Scientist: The target is immunity protein 21 of a polymorphic toxin system: MIRVYTPVGHAVVVWRGEPNEAAGRHFIEWTVGEDILWGVNTRPALLAEPGVWEEAGRVVLRGRLELVEEPVAVLAVGDSQVLLEVGSPPPPDNIDGTWVEISLAVETVELYPYSL

The starting design is a 94-residue minibinder: QASVRVSGGESGARRAASQGPTAEELRAYFQRLVAEGRRIEGLSERERRLMEVLVRRFDRVLAEARRTGDLVPLRDVIFLFEAWLARARRRLAQ

How does it sit?

Colleague: Mainly on its third and fourth helices. Binder Leu50, Val53, Leu54 and Leu80 cover a hydrophobic patch including target Val72, Val74 and Leu83, while binder arginines pair with the acidic residues around it. All structures and binding effects here are computed predictions, not laboratory measurements.

Scientist: The first design changes binder Val4 to Asn, Leu50 to Phe and Arg90 to Glu. Val4 has no steady contact, Leu50 meets target Val72, Leu83 and Glu85, and Arg90 rests on target Tyr112. Does it gain or lose affinity?

Colleague: Neither; predicted affinity is about unchanged, so the start remains the baseline. Asn4 grazes target His26, Phe50 adds target Pro71 and Leu84, and Glu90 pairs with target Arg16 but sits near target Glu110. The pose shifts, and gains and losses may cancel.

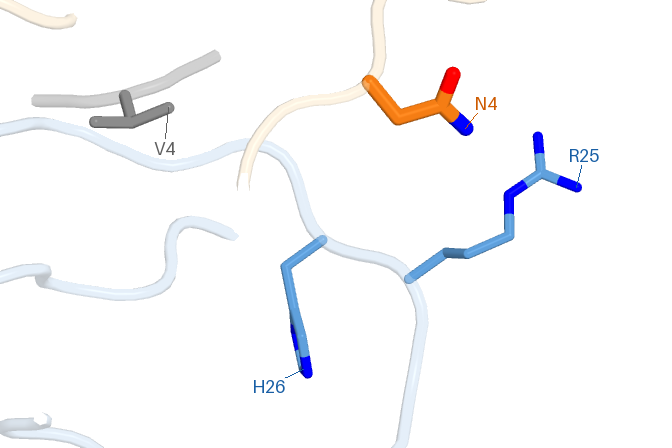
Val4 to Asn near target Arg25 and His26, overlaid on the new pose, with the old side chain gray, the new orange and target residues blue. Only one of the repeated predictions is pictured each time, with dashes for its possible hydrogen bonds; the description keeps to bonds found in a majority of the models.

Scientist: Next come Ala2 to Leu, Arg56 to Lys and Ala83 to Tyr. Ala2 has no steady partner, Arg56 forms a salt bridge with target Glu69, and Ala83 brushes target Glu29. Does binding go down?

Colleague: Yes, predicted binding goes down. The binder cannot be placed reliably, so no contacts show which change is responsible.

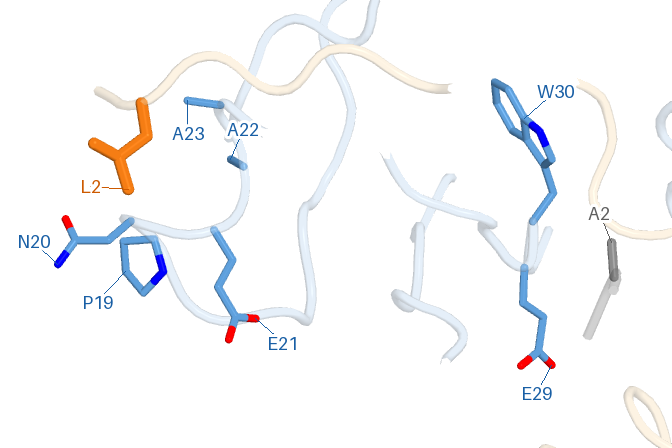
Ala2 to Leu, laid onto the earlier pose, with target Asn20, Glu21 and Ala22.

Scientist: Would Val4 to Asp alone, at that unengaged strand position, make the binder better?

Colleague: Probably not; it looks unchanged in the prediction. Asp4 finds no steady partner either. The pose shifts and binder Arg49 loses its salt bridge to target Glu70, apparently at little cost.

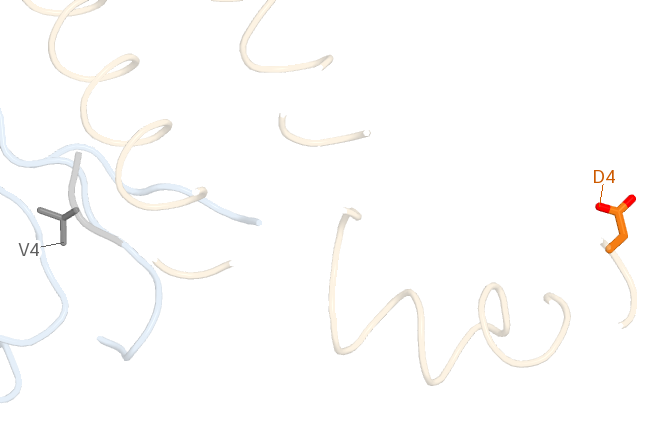
Val4 to Asp, overlaid on the new pose, with no target residue close enough to draw.

Scientist: Binder Arg46 pairs with target Asp35 and Glu85, Val53 lies against target Val68, Glu69 and Val72, and Arg87 pairs with target Glu85. Would Arg46 to Gln, Val53 to Ala and Arg87 to Lys strengthen the grip?

Colleague: No, they weaken the predicted grip, and the pose is uncertain. Removing a positive charge and trimming a hydrophobic side chain could both hurt, but the effects cannot be separated.

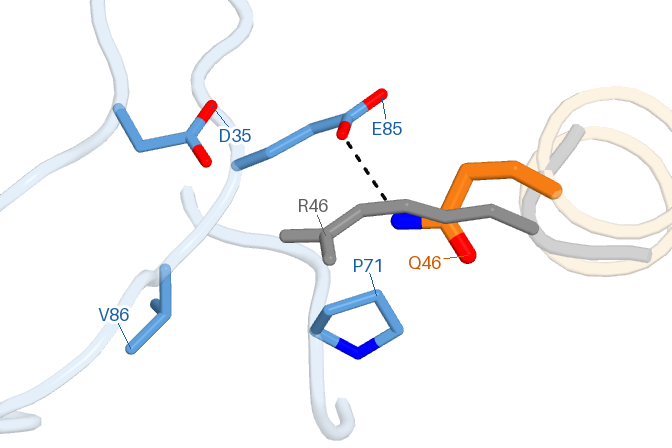
Arg46 to Gln with target Asp35, Pro71, Glu85 and Val86.

Scientist: Ala86, on the binder's fourth helix, makes no steady contact. Tell me whether Ala86 to Arg gains or loses affinity.

Colleague: It gains a great deal of predicted affinity and becomes the baseline. Arg86 forms a salt bridge with target Glu29 and lies against target Tyr112, probably because its long, charged side chain spans a gap that alanine cannot. Binder Arg46 and Arg87 also gain bridges to target Glu70 and Asp35, respectively, and binder Ala2 meets target Ile2.

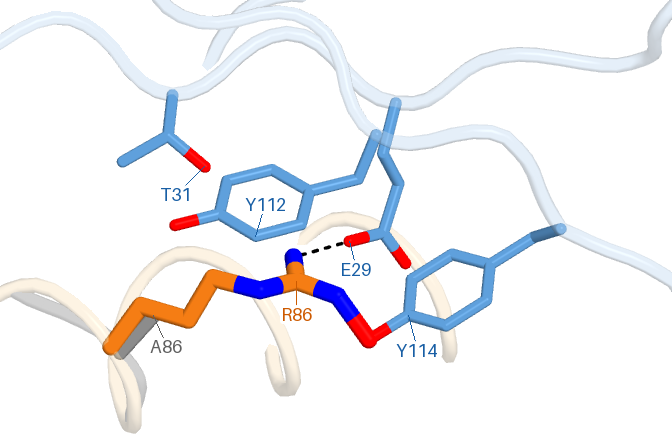
Ala86 to Arg, overlaid on the new pose, with target Glu29, Thr31, Tyr112 and Tyr114.

Scientist: In this baseline, binder Val4 nestles among target Ile2, Trp15, Ala22 and His26, with backbone hydrogen bonds to target Arg3 and Tyr5. After Val4 to Ile, does binding go down?

Colleague: No, it stays level in the prediction. Ile4 keeps those contacts and adds the target's own Val4. Both branched side chains suit a strand, and the extra carbon seems to add little.

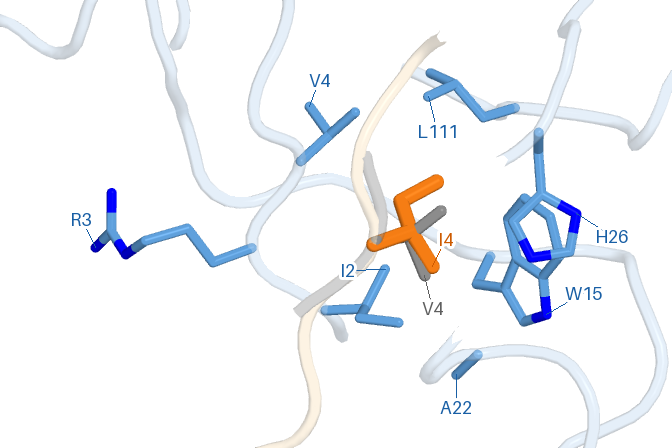
Val4 to Ile among target Ile2, Val4, Trp15, Ala22 and His26.

Scientist: Binder Arg90 now pairs with target Glu110 and hydrogen-bonds to target Tyr112, though it lies near the target's positive Arg16. Would Arg90 to Gly make the binder better?

Colleague: Probably not; the prediction looks worse. Gly90 holds no steady contact, and the recently gained bridges from binder Arg46 and Arg87 disappear. Losing the side chain likely costs more than easing the repulsion saves, and glycine may loosen the helix.

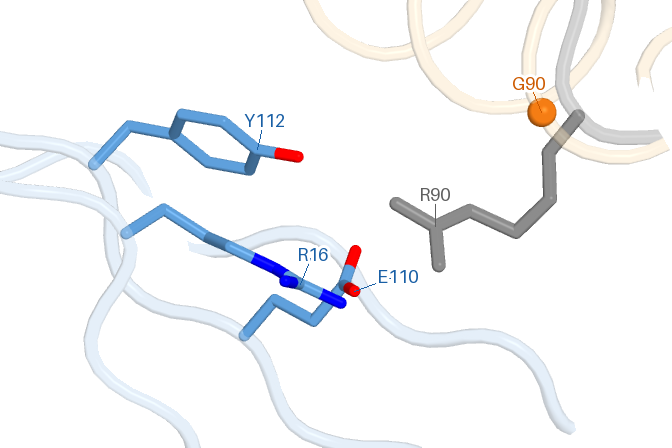
Arg90 to Gly with target Arg16, Glu110 and Tyr112.

Scientist: Would Ser7 to Asp, Arg14 to Tyr and Arg86 to Leu strengthen the grip? Ser7 touches target His26 and Phe27, Arg14 has no steady partner, and Arg86 holds target Glu29 and Tyr112.

Colleague: No, the modelled grip is far weaker. Asp7 gains a bridge to target Arg25, and Tyr14 stays unengaged. Leu86 touches target Thr31 and Tyr112 but cannot pair with Glu29. That lost charge is a plausible cause, though it is not isolated here.

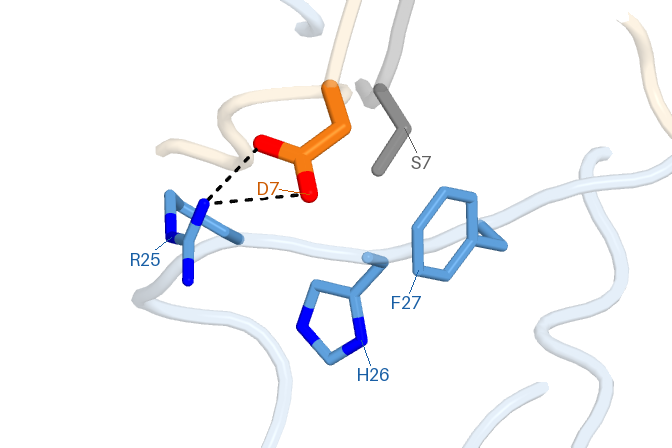
Ser7 to Asp with target Arg25, His26 and Phe27.

Scientist: Now take Val4 to Phe, Arg5 to Asn and Gly8 to Lys. Val4 sits by target Trp15, Arg5 bonds backbone to backbone with target His26, and Gly8 skims target Pro7 and Asp79. Is affinity gained or lost?

Colleague: Predicted affinity is lost. Phe4 keeps the valine's contacts and Lys8 reaches target Asp79 and Ser80, but Asn5 loses the backbone bond. Poorer strand pairing may be the cost, and any of the changes could contribute.

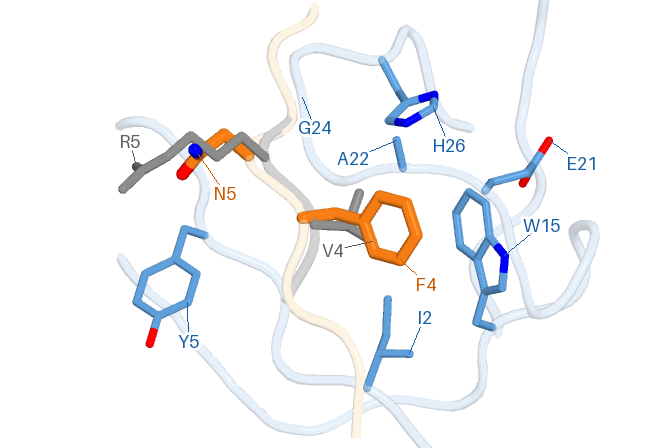
Val4 to Phe and Arg5 to Asn with target Ile2, Tyr5, Trp15 and His26.

Scientist: Binder Glu10 leans on target Phe27, Arg14 is unengaged, and Arg57 pairs with target Glu66. After Glu10 to Asp, Arg14 to Asn and Arg57 to Pro, does binding fall?

Colleague: Yes, it is predicted to fall. None of the new residues makes a steady contact. Besides removing a salt bridge, proline may distort the binder's third helix, though its share is unknown.

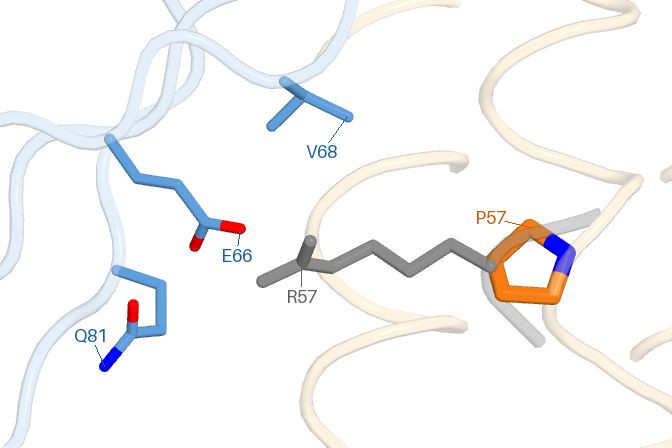
Arg57 to Pro with target Glu66, Val68 and Gln81.

Scientist: Would Arg90 to Lys, where arginine engages target Glu110 and Tyr112, improve the binder?

Colleague: Probably not; predicted binding looks unchanged. Lys90 keeps the bridge to target Glu110 without the hydrogen bond to Tyr112, suggesting that a charge pair matters more here than that bond.

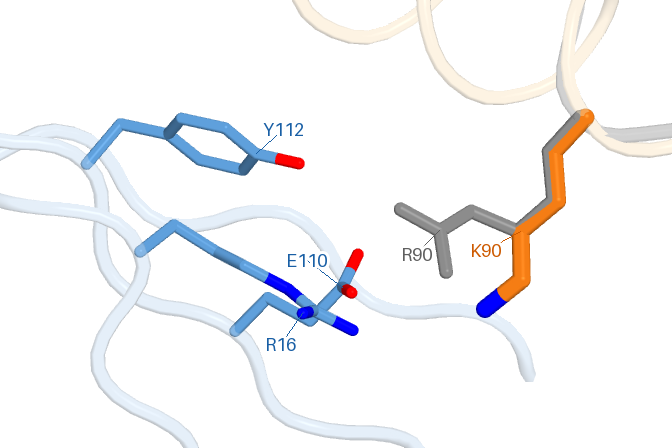
Arg90 to Lys with target Arg16, Glu110 and Tyr112.

Scientist: Binder Gln1 grazes target Arg3, Glu10 touches target Phe27, and Arg87 bridges target Asp35 and Glu85. Would Gln1 to Asp, Glu10 to Ile and Arg87 to Ser tighten the grip?

Colleague: No, they greatly weaken the predicted grip. Asp1 has no steady partner, Ile10 makes a backbone bond with target Asp79, and Ser87 only brushes target Thr31. Losing Arg87's salt bridges is a likely cause, although the other changes may contribute.

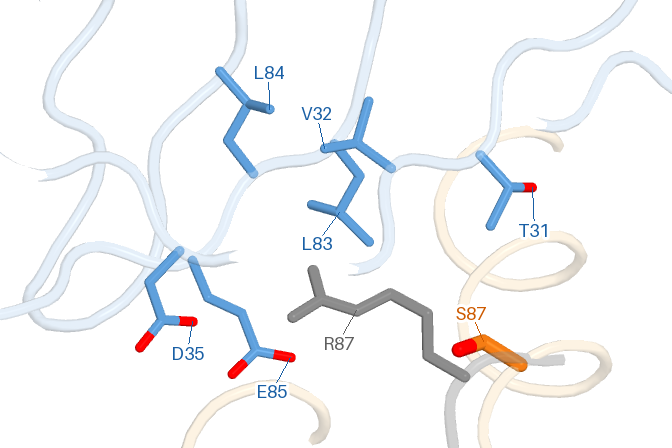
Arg87 to Ser with target Thr31, Asp35 and Glu85.

Scientist: Arg46, on the binder's third helix, pairs with target Glu70, rests on target Pro71 and hydrogen-bonds to the backbone of target Val86. Does Arg46 to Phe gain or lose affinity?

Colleague: It loses a great deal of predicted affinity. Phe46 lies against target Pro71 and Glu85 but makes neither polar interaction, and binder Arg87 loses its bridges too. A nonpolar ring seems poorly suited to this acidic region.

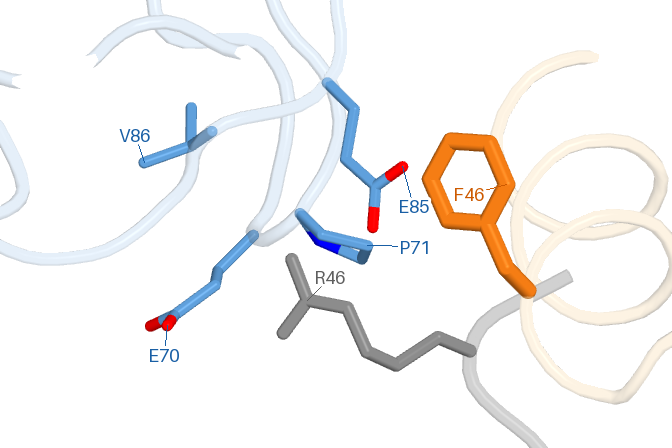
Arg46 to Phe with target Glu70, Pro71, Glu85 and Val86.

Scientist: Starting from those same arginine contacts, does binding go down after Arg46 to His?

Colleague: Yes, computed binding drops steeply. His46 only skims target Pro71 and Glu85. Histidine is polar but shorter and mostly uncharged, so both replacements suggest a need for arginine's reach and charge.

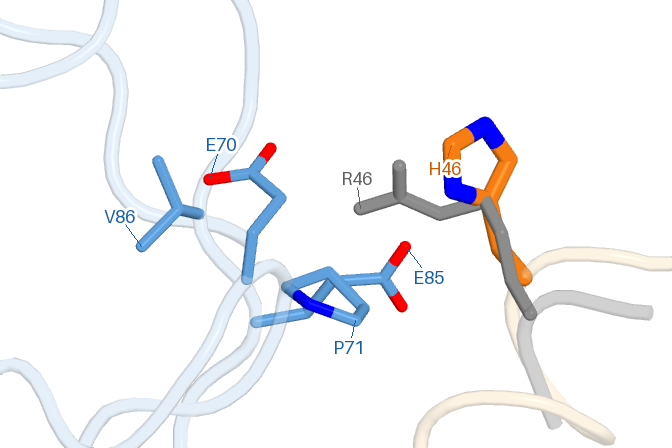
Arg46 to His with target Glu70, Pro71, Glu85 and Val86.

Scientist: Would Gly8 to Arg, Glu82 to Asn and Arg90 to Val make a better binder? Gly8 grazes target Pro7 and Asp79, Glu82 faces the like charge of target Glu29, and Arg90 engages target Glu110 and Tyr112.

Colleague: Probably not; it looks worse in the prediction. Arg8 rests on target Pro7, Asn82 brushes target Glu29, and Val90 has no steady contact. Losing the bridge at position 90 may outweigh any relief at 82, consistent with the glycine result.

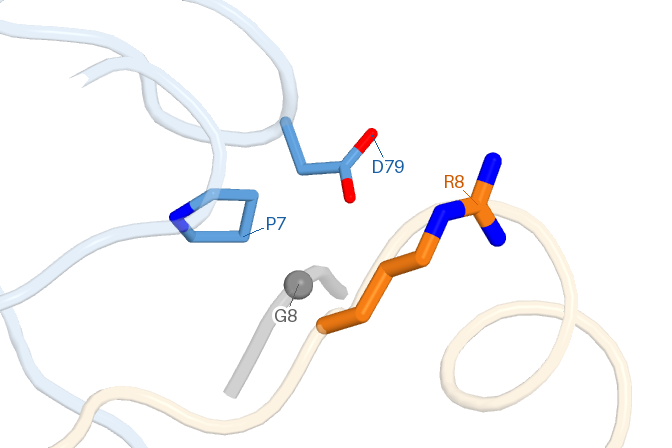
Gly8 to Arg with target Pro7 and Asp79.

Scientist: Binder Leu50 sits against target Val72, Leu83 and Glu85. Would Leu50 to Met strengthen the grip?

Colleague: Yes, it strengthens predicted binding and becomes the baseline. Met50 keeps those contacts and adds target Pro71. Phenylalanine also reaches Pro71, without a net gain in the first design, so methionine's flexible fit may matter, though that design differs elsewhere too.

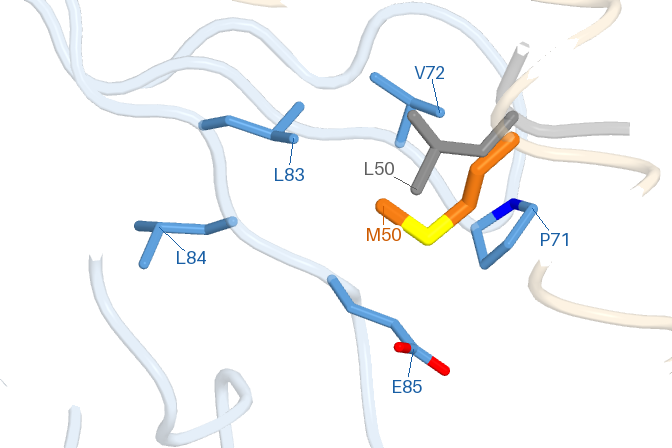
Leu50 to Met with target Pro71, Val72, Leu83 and Glu85.

Scientist: Consider Gly12 to Ala, Arg75 to Val and Glu82 to Lys. Gly12 has no steady contact, Arg75 hydrogen-bonds to target Tyr114, and Glu82 still faces target Glu29. Does this design gain or lose affinity?

Colleague: It gains predicted affinity, and all three changes enter the baseline. Ala12 tucks against target Phe27, Ile28 and Tyr114, while Val75 grazes target Leu116. Lys82 pairs with target Glu29 and hydrogen-bonds to target Ser115. Turning repulsion into attraction probably helps, and alanine may steady the first helix, but the credit cannot be divided.

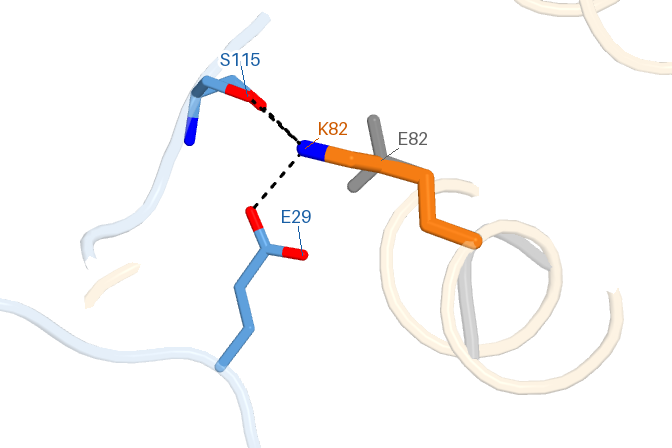
Glu82 to Lys with target Glu29 and Ser115.

Scientist: Ser3, on the binder's strand, lies against target Tyr5. After Ser3 to Met, does binding go down?

Colleague: No, predicted binding stays level, so the baseline keeps serine. Met3 touches the same tyrosine, and its extra length appears to offer little.

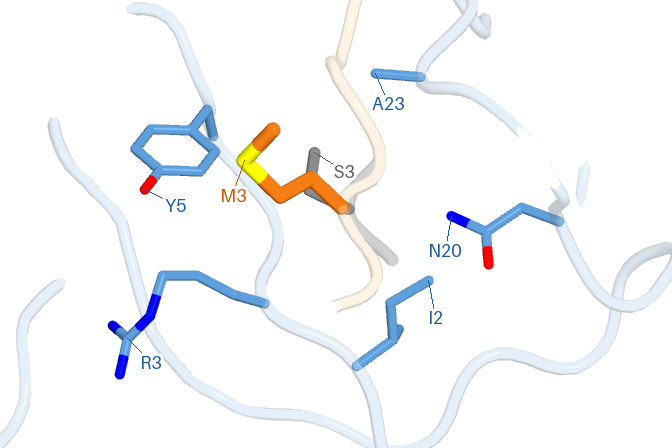
Ser3 to Met with target Ile2, Arg3 and Tyr5.

Scientist: Which design is best overall?

Colleague: The one carrying Gly12 to Ala, Leu50 to Met, Arg75 to Val, Glu82 to Lys and Ala86 to Arg. It is predicted to bind far better than the start, with a confidently modelled interface.

Its sequence is: QASVRVSGGESAARRAASQGPTAEELRAYFQRLVAEGRRIEGLSERERRMMEVLVRRFDRVLAEARRTGDLVPLVDVIFLFKAWLRRARRRLAQ

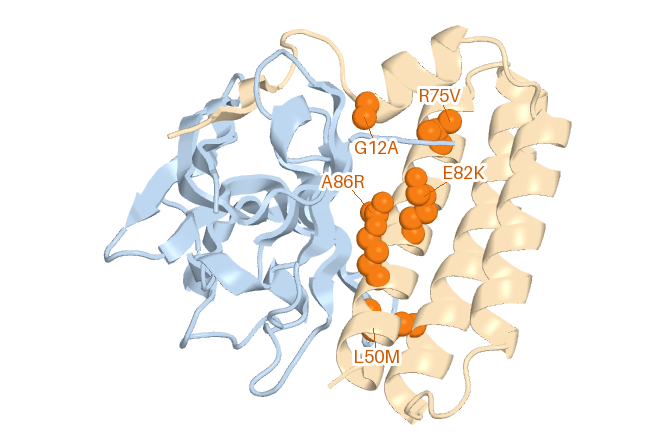
The whole final complex, with the target pale blue, the binder pale orange and side chains that differ from the start as orange spheres.

Scientist: What does this target want from a binder?

Colleague: The predictions favor long, positive side chains around a hydrophobic center. The clearest cases are binder Arg46, by target Glu70 and Glu85, and binder Arg86, by target Glu29. Binder position 90 takes arginine or lysine opposite target Glu110. Support for binder Arg57, Lys82 and Arg87 comes only from combined changes.

At the center, they favor binder Met50, alongside Val53, Leu54 and Leu80, over target Val72, Val74 and Leu83. The binder's strand adds backbone pairing, with valine or isoleucine at position 4, and its small Ala12 fits beside target Phe27 and Tyr114.

They argue against phenylalanine or histidine at binder position 46 and glycine at 90. Less certainly, they also disfavor removing the charge at 86 or 87, putting proline in the third helix, or disturbing the strand's backbone bonds.